The binder covers a patch of β-strands and loops, bordered by short helices, on a putative SPP1-family phage head-tail adaptor from Clostridium. The patch mixes aliphatic and aromatic side chains with several basic ones, and the 88-residue minibinder lays two helices across it. All structures here are computed, and the effect of each mutation is inferred from prediction, not measured.

Target sequence: MSIVANMKPIILQVKEKIKKPSGATIEAWKDIKSIDIALYLTNDMKYTQSVRYNESTHTGITFYKGLNKHTNRFRDGDTIYAITKVNERGRLTSLLLKVVETNA

Starting binder: EETVEEIFDELQERFLDLIEEASSSGSSDAQELMNYLIIHLVDATFKLDDVEDEEDEEEEEEEIEEILEYFKENLEDNQEYLEEILSR

Predicted starting complex, target first:
Amino acid sequence: MSIVANMKPIILQVKEKIKKPSGATIEAWKDIKSIDIALYLTNDMKYTQSVRYNESTHTGITFYKGLNKHTNRFRDGDTIYAITKVNERGRLTSLLLKVVETNA
Amino acid sequence: EETVEEIFDELQERFLDLIEEASSSGSSDAQELMNYLIIHLVDATFKLDDVEDEEDEEEEEEEIEEILEYFKENLEDNQEYLEEILSR
Repeated sequence: MSIVANMKPIILQVKEKIKKPSGATIEAWKDIKSIDIALYLTNDMKYTQSVRYNESTHTGITFYKGLNKHTNRFRDGDTIYAITKVNERGRLTSLLLKVVETNA
Repeated sequence: EETVEEIFDELQERFLDLIEEASSSGSSDAQELMNYLIIHLVDATFKLDDVEDEEDEEEEEEEIEEILEYFKENLEDNQEYLEEILSR
């Protein structure tokens, strides 16, 4: 089964500033598109004794480009994945992710 | 003379090629190898990021070379292992 076959659709969100009728500005997350991502539990990475892996729950890979850890996150149903690290070097995008909300 | 970026890009492509070959075989040993290669590739990627944030350029270059050499050796070892799996 190829790396592409392990990818599943997930919702990409962007953080946007929204002006309320009162004139106040708030930040909110907006679904913008579906992308394909493969997710792996970080505790399955036997070689991860570094601090960066201790603060993440998942490792992700995708061919999607243009991600920013401060303004993007992912939604899979009720589960929200925050991006803790992103590297877009080469053809592959590598991600460290943390589950930040589950309502199931 | 290759830059770190060019060396990493080549190694990433070789890893992706190896992953594709392993994934297409149908062997359970090859599927386990694929998962290992993915995890190792991501780990190497972020190790390079951590080193590139350091201020000492001489120490940074030495650490980068060590990471890239380890990555290359791992690729070669697993390419040999995959060839053995596929020859069964």

Each variant is compared with the parent sequence, the best design up to that point, and its mutations are carried forward only if it improves on that parent.

F8M replaces a phenylalanine on the binder's first helix that lies against R89, in a loop of the target. In silico, this mutation should lower affinity. Methionine still reaches R89, but binder V42 and F46 lose their contacts with target S94 and L95. A flat aromatic ring probably supports the arginine better than a flexible thioether does.

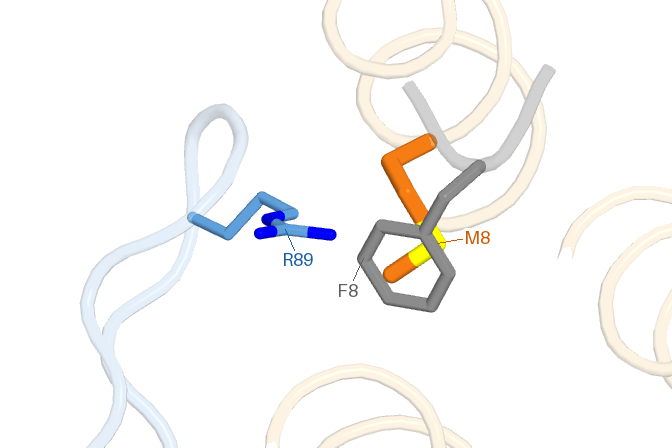
F8M beside target R89, with the old side chain in gray, the new one in orange and target residues in blue. The close-ups each come from a single predicted structure, whose polar contacts are dashed; the discussion ignores those that don't recur across predictions.

Q12A/E13D/I19L/S23A also alters the first helix. Q12 hydrogen-bonds to the target backbone at R89, R91 and L92, E13 pairs with target R91, I19 touches target I3, and S23 bonds to the target's N-terminal backbone. In this model, the variant appears much worse at binding, and no reliable pose emerges. Alanine cannot make side-chain hydrogen bonds, a plausible cause, though no single mutation can be blamed.

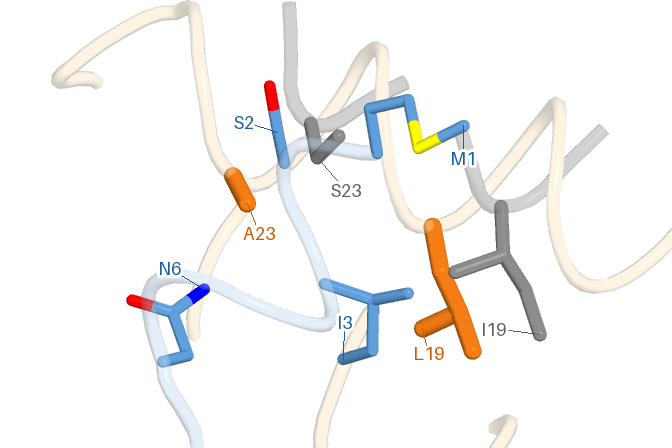
S23A and I19L near target M1, S2, I3 and N6.

N35S shortens a second-helix residue that only grazes target Y40. With this mutation, the predicted complex stays about as stable as before. Serine settles against the tyrosine, a gain apparently too small to matter, and the parent keeps N35.

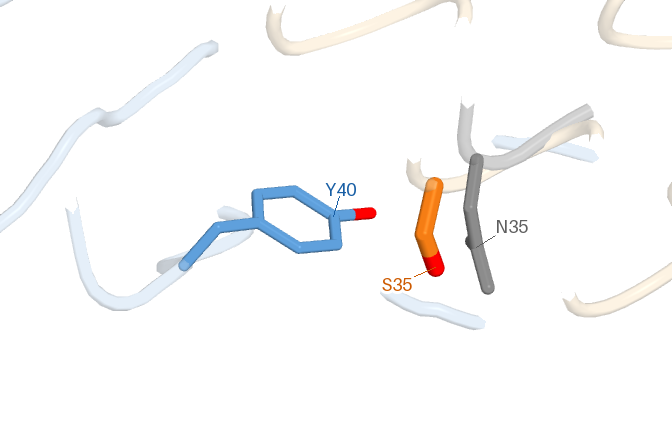
N35S next to target Y40.

E32Q/I38V/T45V/L48M spans the second helix. E32 has no lasting partner, I38 rests on target I3, Y40 and I61, T45 meets target N87, and L48 brushes target R89. When these mutations are introduced, the modelled complex is tighter, and the variant becomes the parent. V38 gives up I3 but keeps its other partners, V45 stays on N87, and M48 lies against R89. Binder D49 also gains a salt bridge to R89, and binder F15 reaches target L92. Better nonpolar packing around the loop may be responsible, but the four contributions cannot be separated.

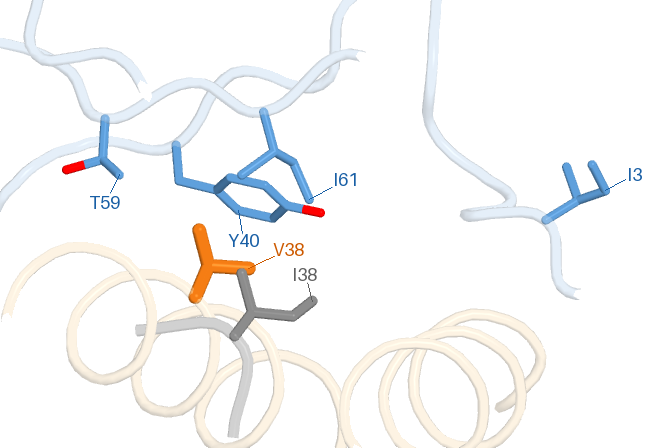
I38V among target I3, Y40, T59 and I61.

Q12E puts a charge on the binder residue that hydrogen-bonds to the backbone of the target's R89–L92 loop. Our model suggests that it has little effect on recognition, and Q12 stays. Glutamate keeps the bonds to R91 and L92, loses the one to R89, and nestles against G90 and R91. A hydrogen-bond acceptor of this length seems to serve whether charged or neutral.

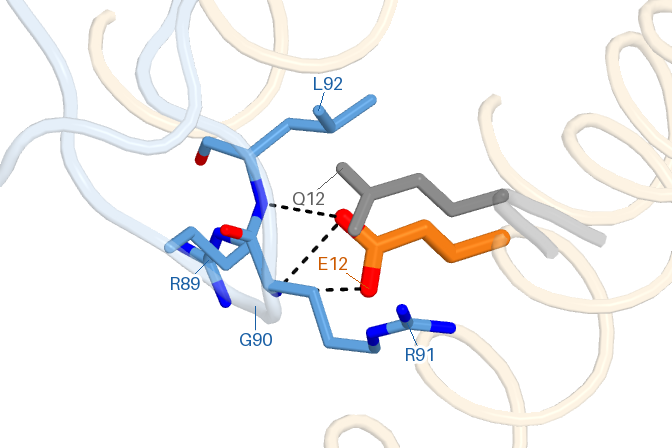
Q12E with target R89, G90, R91 and L92.

L16W/D50I changes a leucine seated on target F63 and L92 and an aspartate paired with target K85. The combination renders the binder far less potent in the prediction. The pose shifts: W16 now meets I61, R91 and L92, I50 scarcely reaches K85, and binder F8 and Q12 lose contacts with the loop. The indole may be too bulky for the leucine's place, and the salt bridge disappears as well.

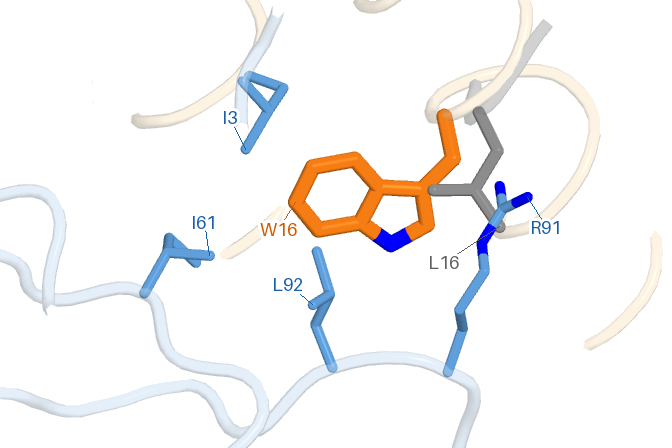
L16W near target I3, I61, R91 and L92, with the old binder laid onto the new pose.

E5R/I19V/V38F/E52K reverses two charges that both pair with target R89, and changes the residues lying on target V4 (I19) and on target Y40 and I61 (V38). In silico, these mutations should lower affinity. V19 and F38 both reach target I3, but R5 and K52 bring positive charge close to R89, which also loses binder M48 and D49. Electrostatic repulsion is the likeliest explanation.

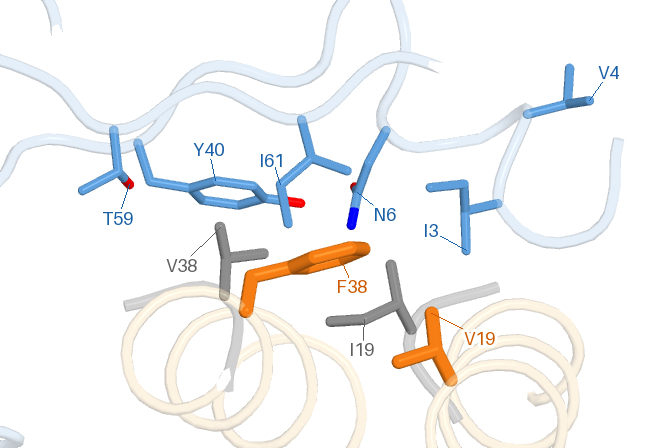
V38F and I19V with target I3, V4, N6, Y40, T59 and I61.

Q12L/D43N/M48W/D49W alters three binder residues around the target's loop: Q12 bonds to its backbone, M48 leans on R89, and D49 engages N87 and R89. D43 only skims target T48 and Y53. In this model, the variant appears much worse at binding and cannot be placed with confidence. Leucine cannot replace the hydrogen bonds of glutamine, and two neighboring tryptophans may crowd R89.

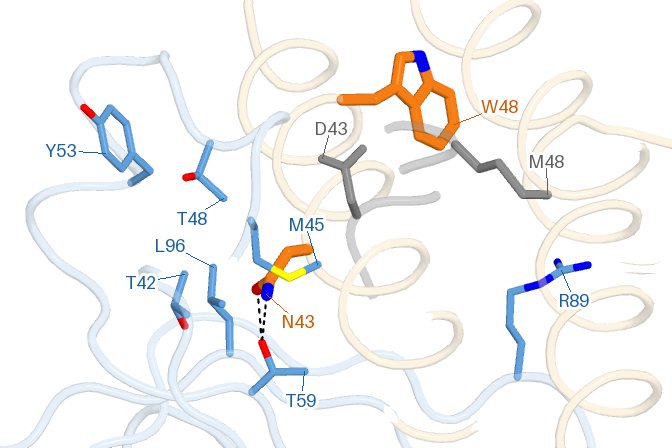
D43N and M48W with target T42, M45, T48, Y53, T59, R89 and L96.

D43P/F46R/D50W/E52N includes the phenylalanine that sits on the target's strands, among K85, V86, N87, S94, L95 and L96. D50 and E52 pair with target K85 and R89, while D43 makes only glancing contact. Owing to these mutations, the predicted complex weakens greatly, leaving no dependable pose. Several causes are plausible: proline disrupts helices, arginine brings positive charge near K85, and two acidic partners vanish.

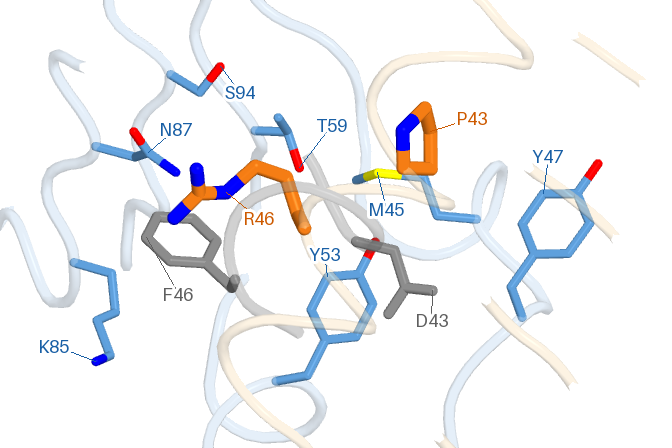
F46R and D43P with target M45, Y47, Y53, T59, K85, N87 and S94.

D9T changes a first-helix aspartate at the fringe of target G90. When it is introduced, the modelled complex is about as tight as before, so D9 remains. Threonine finds no regular partner, suggesting that this position contributes little. Binder D49 also loses its salt bridge to target R89, at no evident cost.

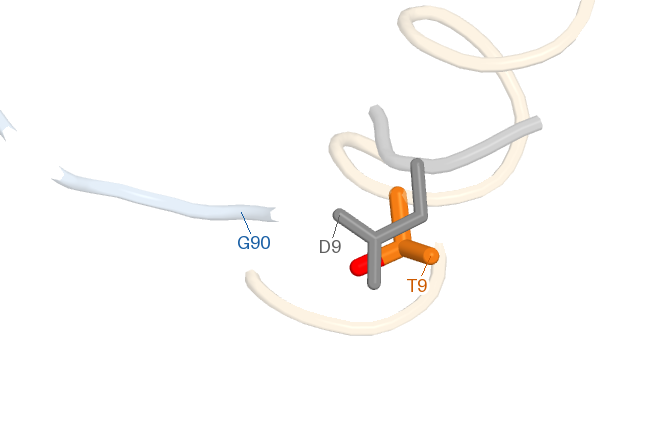
D9T near target G90.

D49E adds one methylene to the acid that hydrogen-bonds to target N87 and pairs with target R89. Our model suggests that it enhances recognition, and E49 enters the parent sequence. Glutamate keeps the bond to N87 but not the salt bridge, so the contacts do not explain the gain. Its longer reach or greater helix propensity may help.

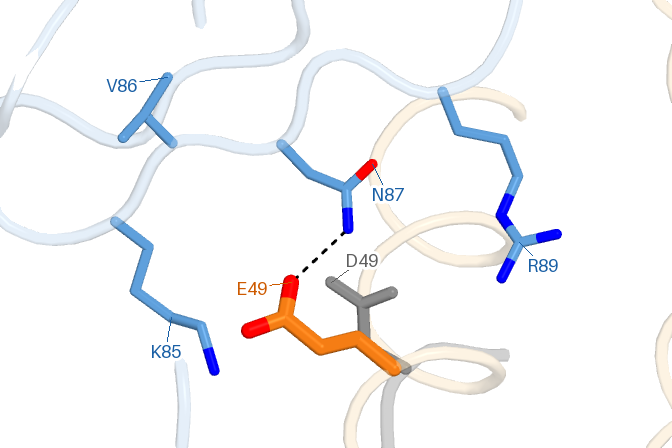
D49E with target K85, V86, N87 and R89.

D43R/M48Y replaces an aspartate that, in the current parent, pairs with target R52 and hydrogen-bonds to target Y53, along with the methionine on target R89. These mutations are predicted to render the binder far less potent. The pose moves, R43 only grazes target T42 and N43, and Y48 hardly reaches R89. Binder Q12 and F15 also lose contacts with the loop. Repulsion between R43 and R52 is a reasonable inference, though the tyrosine may share the blame.

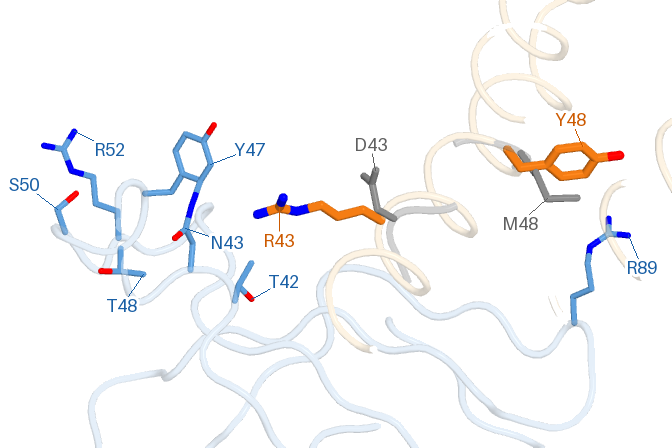
D43R and M48Y with target T42, N43, Y47, T48, S50, R52 and R89.

E5N/F8E changes two binder partners of target R89, one ionic and one aromatic. In silico, the pair should sharply lower affinity. N5 hydrogen-bonds to the arginine and E8 forms a salt bridge with it, yet binder Q12, F15 and M48 lose their packing on target G90, L92 and R89, respectively. Favorable charge apparently cannot stand in for the ring's broad nonpolar face.

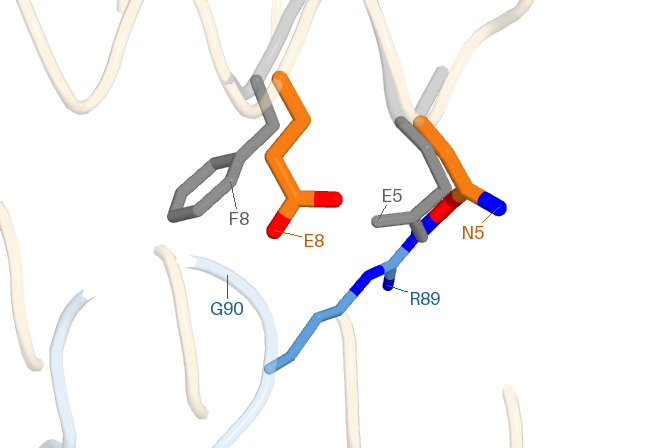
F8E and E5N with target R89 and G90.

I19L/F46E combines a residue with only a light hold on target S2 and I3 and the phenylalanine seated between the target's strands and R52. In this model, the variant appears worse at binding. L19 rests on I3, while E46 pairs with R52 and touches K85 but abandons V86, N87, S94, L95 and L96. The pose shifts, and binder E49 lets go of N87. One salt bridge is probably a poor exchange for so much packing.

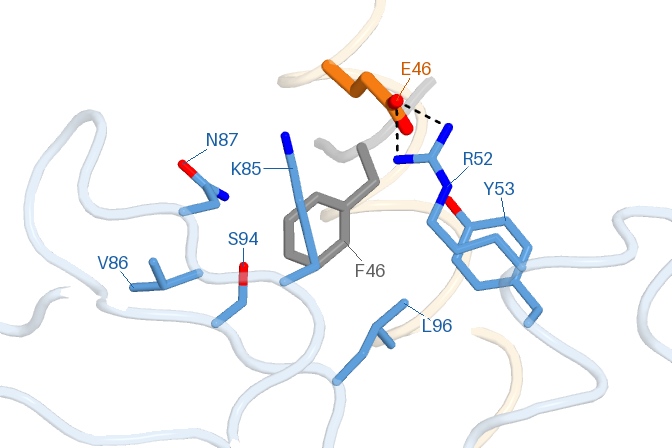
F46E with target R52, Y53, K85, V86, N87, S94 and L96.

F8N exchanges the ring lying on target R89 for a small amide. Owing to this mutation alone, the predicted complex weakens greatly. Asparagine hardly reaches the arginine, and binder Q12 and F15 lose contacts with target G90, R91 and L92. Since methionine costs less, nonpolar bulk here seems to hold the first helix against the loop, with phenylalanine suiting it best of the three.

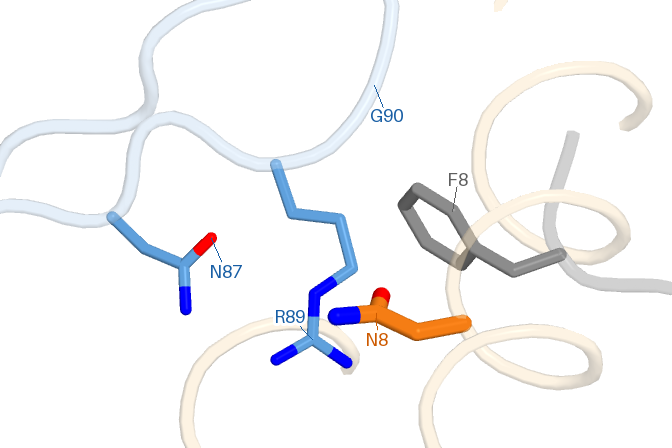
F8N with target N87, R89 and G90.

N35S/I39N changes the binder residues resting on target Y40 and M45, respectively. When both are introduced, the modelled complex is tighter, and the variant becomes the parent. S35 stays on Y40. N39 keeps the contact with M45 and adds hydrogen bonds to target T59 and the backbone of target L41. Because N35S alone made little difference in an earlier parent, the gain probably comes from the amide, which satisfies polar groups that isoleucine cannot.

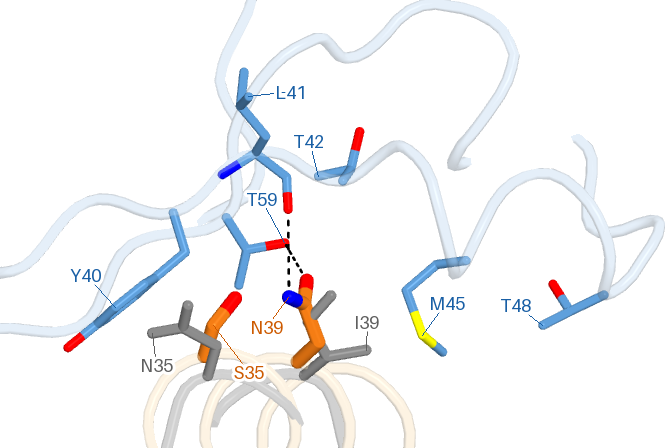
I39N and N35S with target Y40, L41, T42, M45, T48 and T59.

F8W/L16V/N39Q/D50W alters the ring on target R89, the leucine on target F63 and L92, the asparagine bonded to target L41 and T59, and an aspartate now paired with target R52. Our model suggests that these mutations hinder recognition. W8 still covers R89, but V16 trades its partners for target I3, Q39 touches T59 without either hydrogen bond, and W50 has no lasting contact. Binder E13 also loses target R91. Glutamine may be too long for the asparagine's site, though any of these losses could matter.

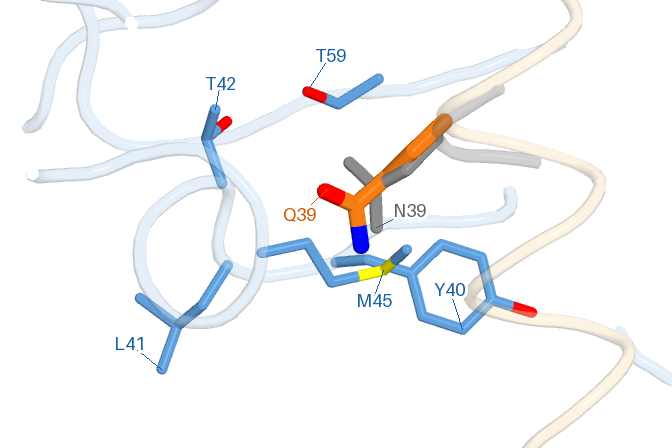
N39Q with target Y40, L41, T42, M45 and T59.

The best design overall carries E32Q/N35S/I38V/I39N/T45V/L48M/D49E. It is predicted to bind far better than the starting sequence, through a confidently modelled interface.

Final binder: EETVEEIFDELQERFLDLIEEASSSGSSDAQQLMSYLVNHLVDAVFKMEDVEDEEDEEEEEEEIEEILEYFKENLEDNQEYLEEILSR

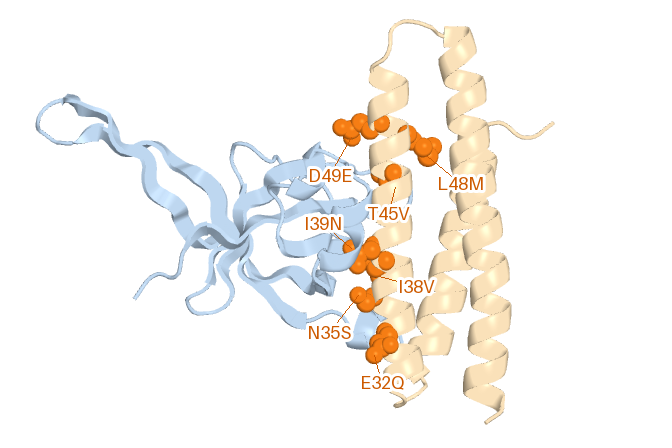
The final complex, with the target in pale blue, the binder in pale orange and side chains that differ from the start as orange spheres.

The predictions favor a binder that grips both the target's R89–L92 loop and the neighboring strands. At the loop, they favor phenylalanine at binder position 8 against R89, glutamine or glutamate at 12 to bond with the backbone, and F15 and L16 over target L92. Methionine at 48 also fits against R89. On the strands, binder F46 carries the broadest packing, valines at 38, 42 and 45 fill in nearby, and asparagine at 39 reaches target L41 and T59.

Around this core, the models favor acids facing the target's basic residues: binder E13 at R91, D43 and D50 at R52, E52 at R89, and E49 at K85 and N87. Binder positions 9 and 35 tolerate the small polar replacements tried. The predictions argue against trading F8 or F46 for polar side chains, even ones that form salt bridges, and against positive charge near target R52 or R89. Tryptophan at binder positions 16, 48, 49 or 50 and proline at 43 also look unpromising, though each is seen only alongside other mutations.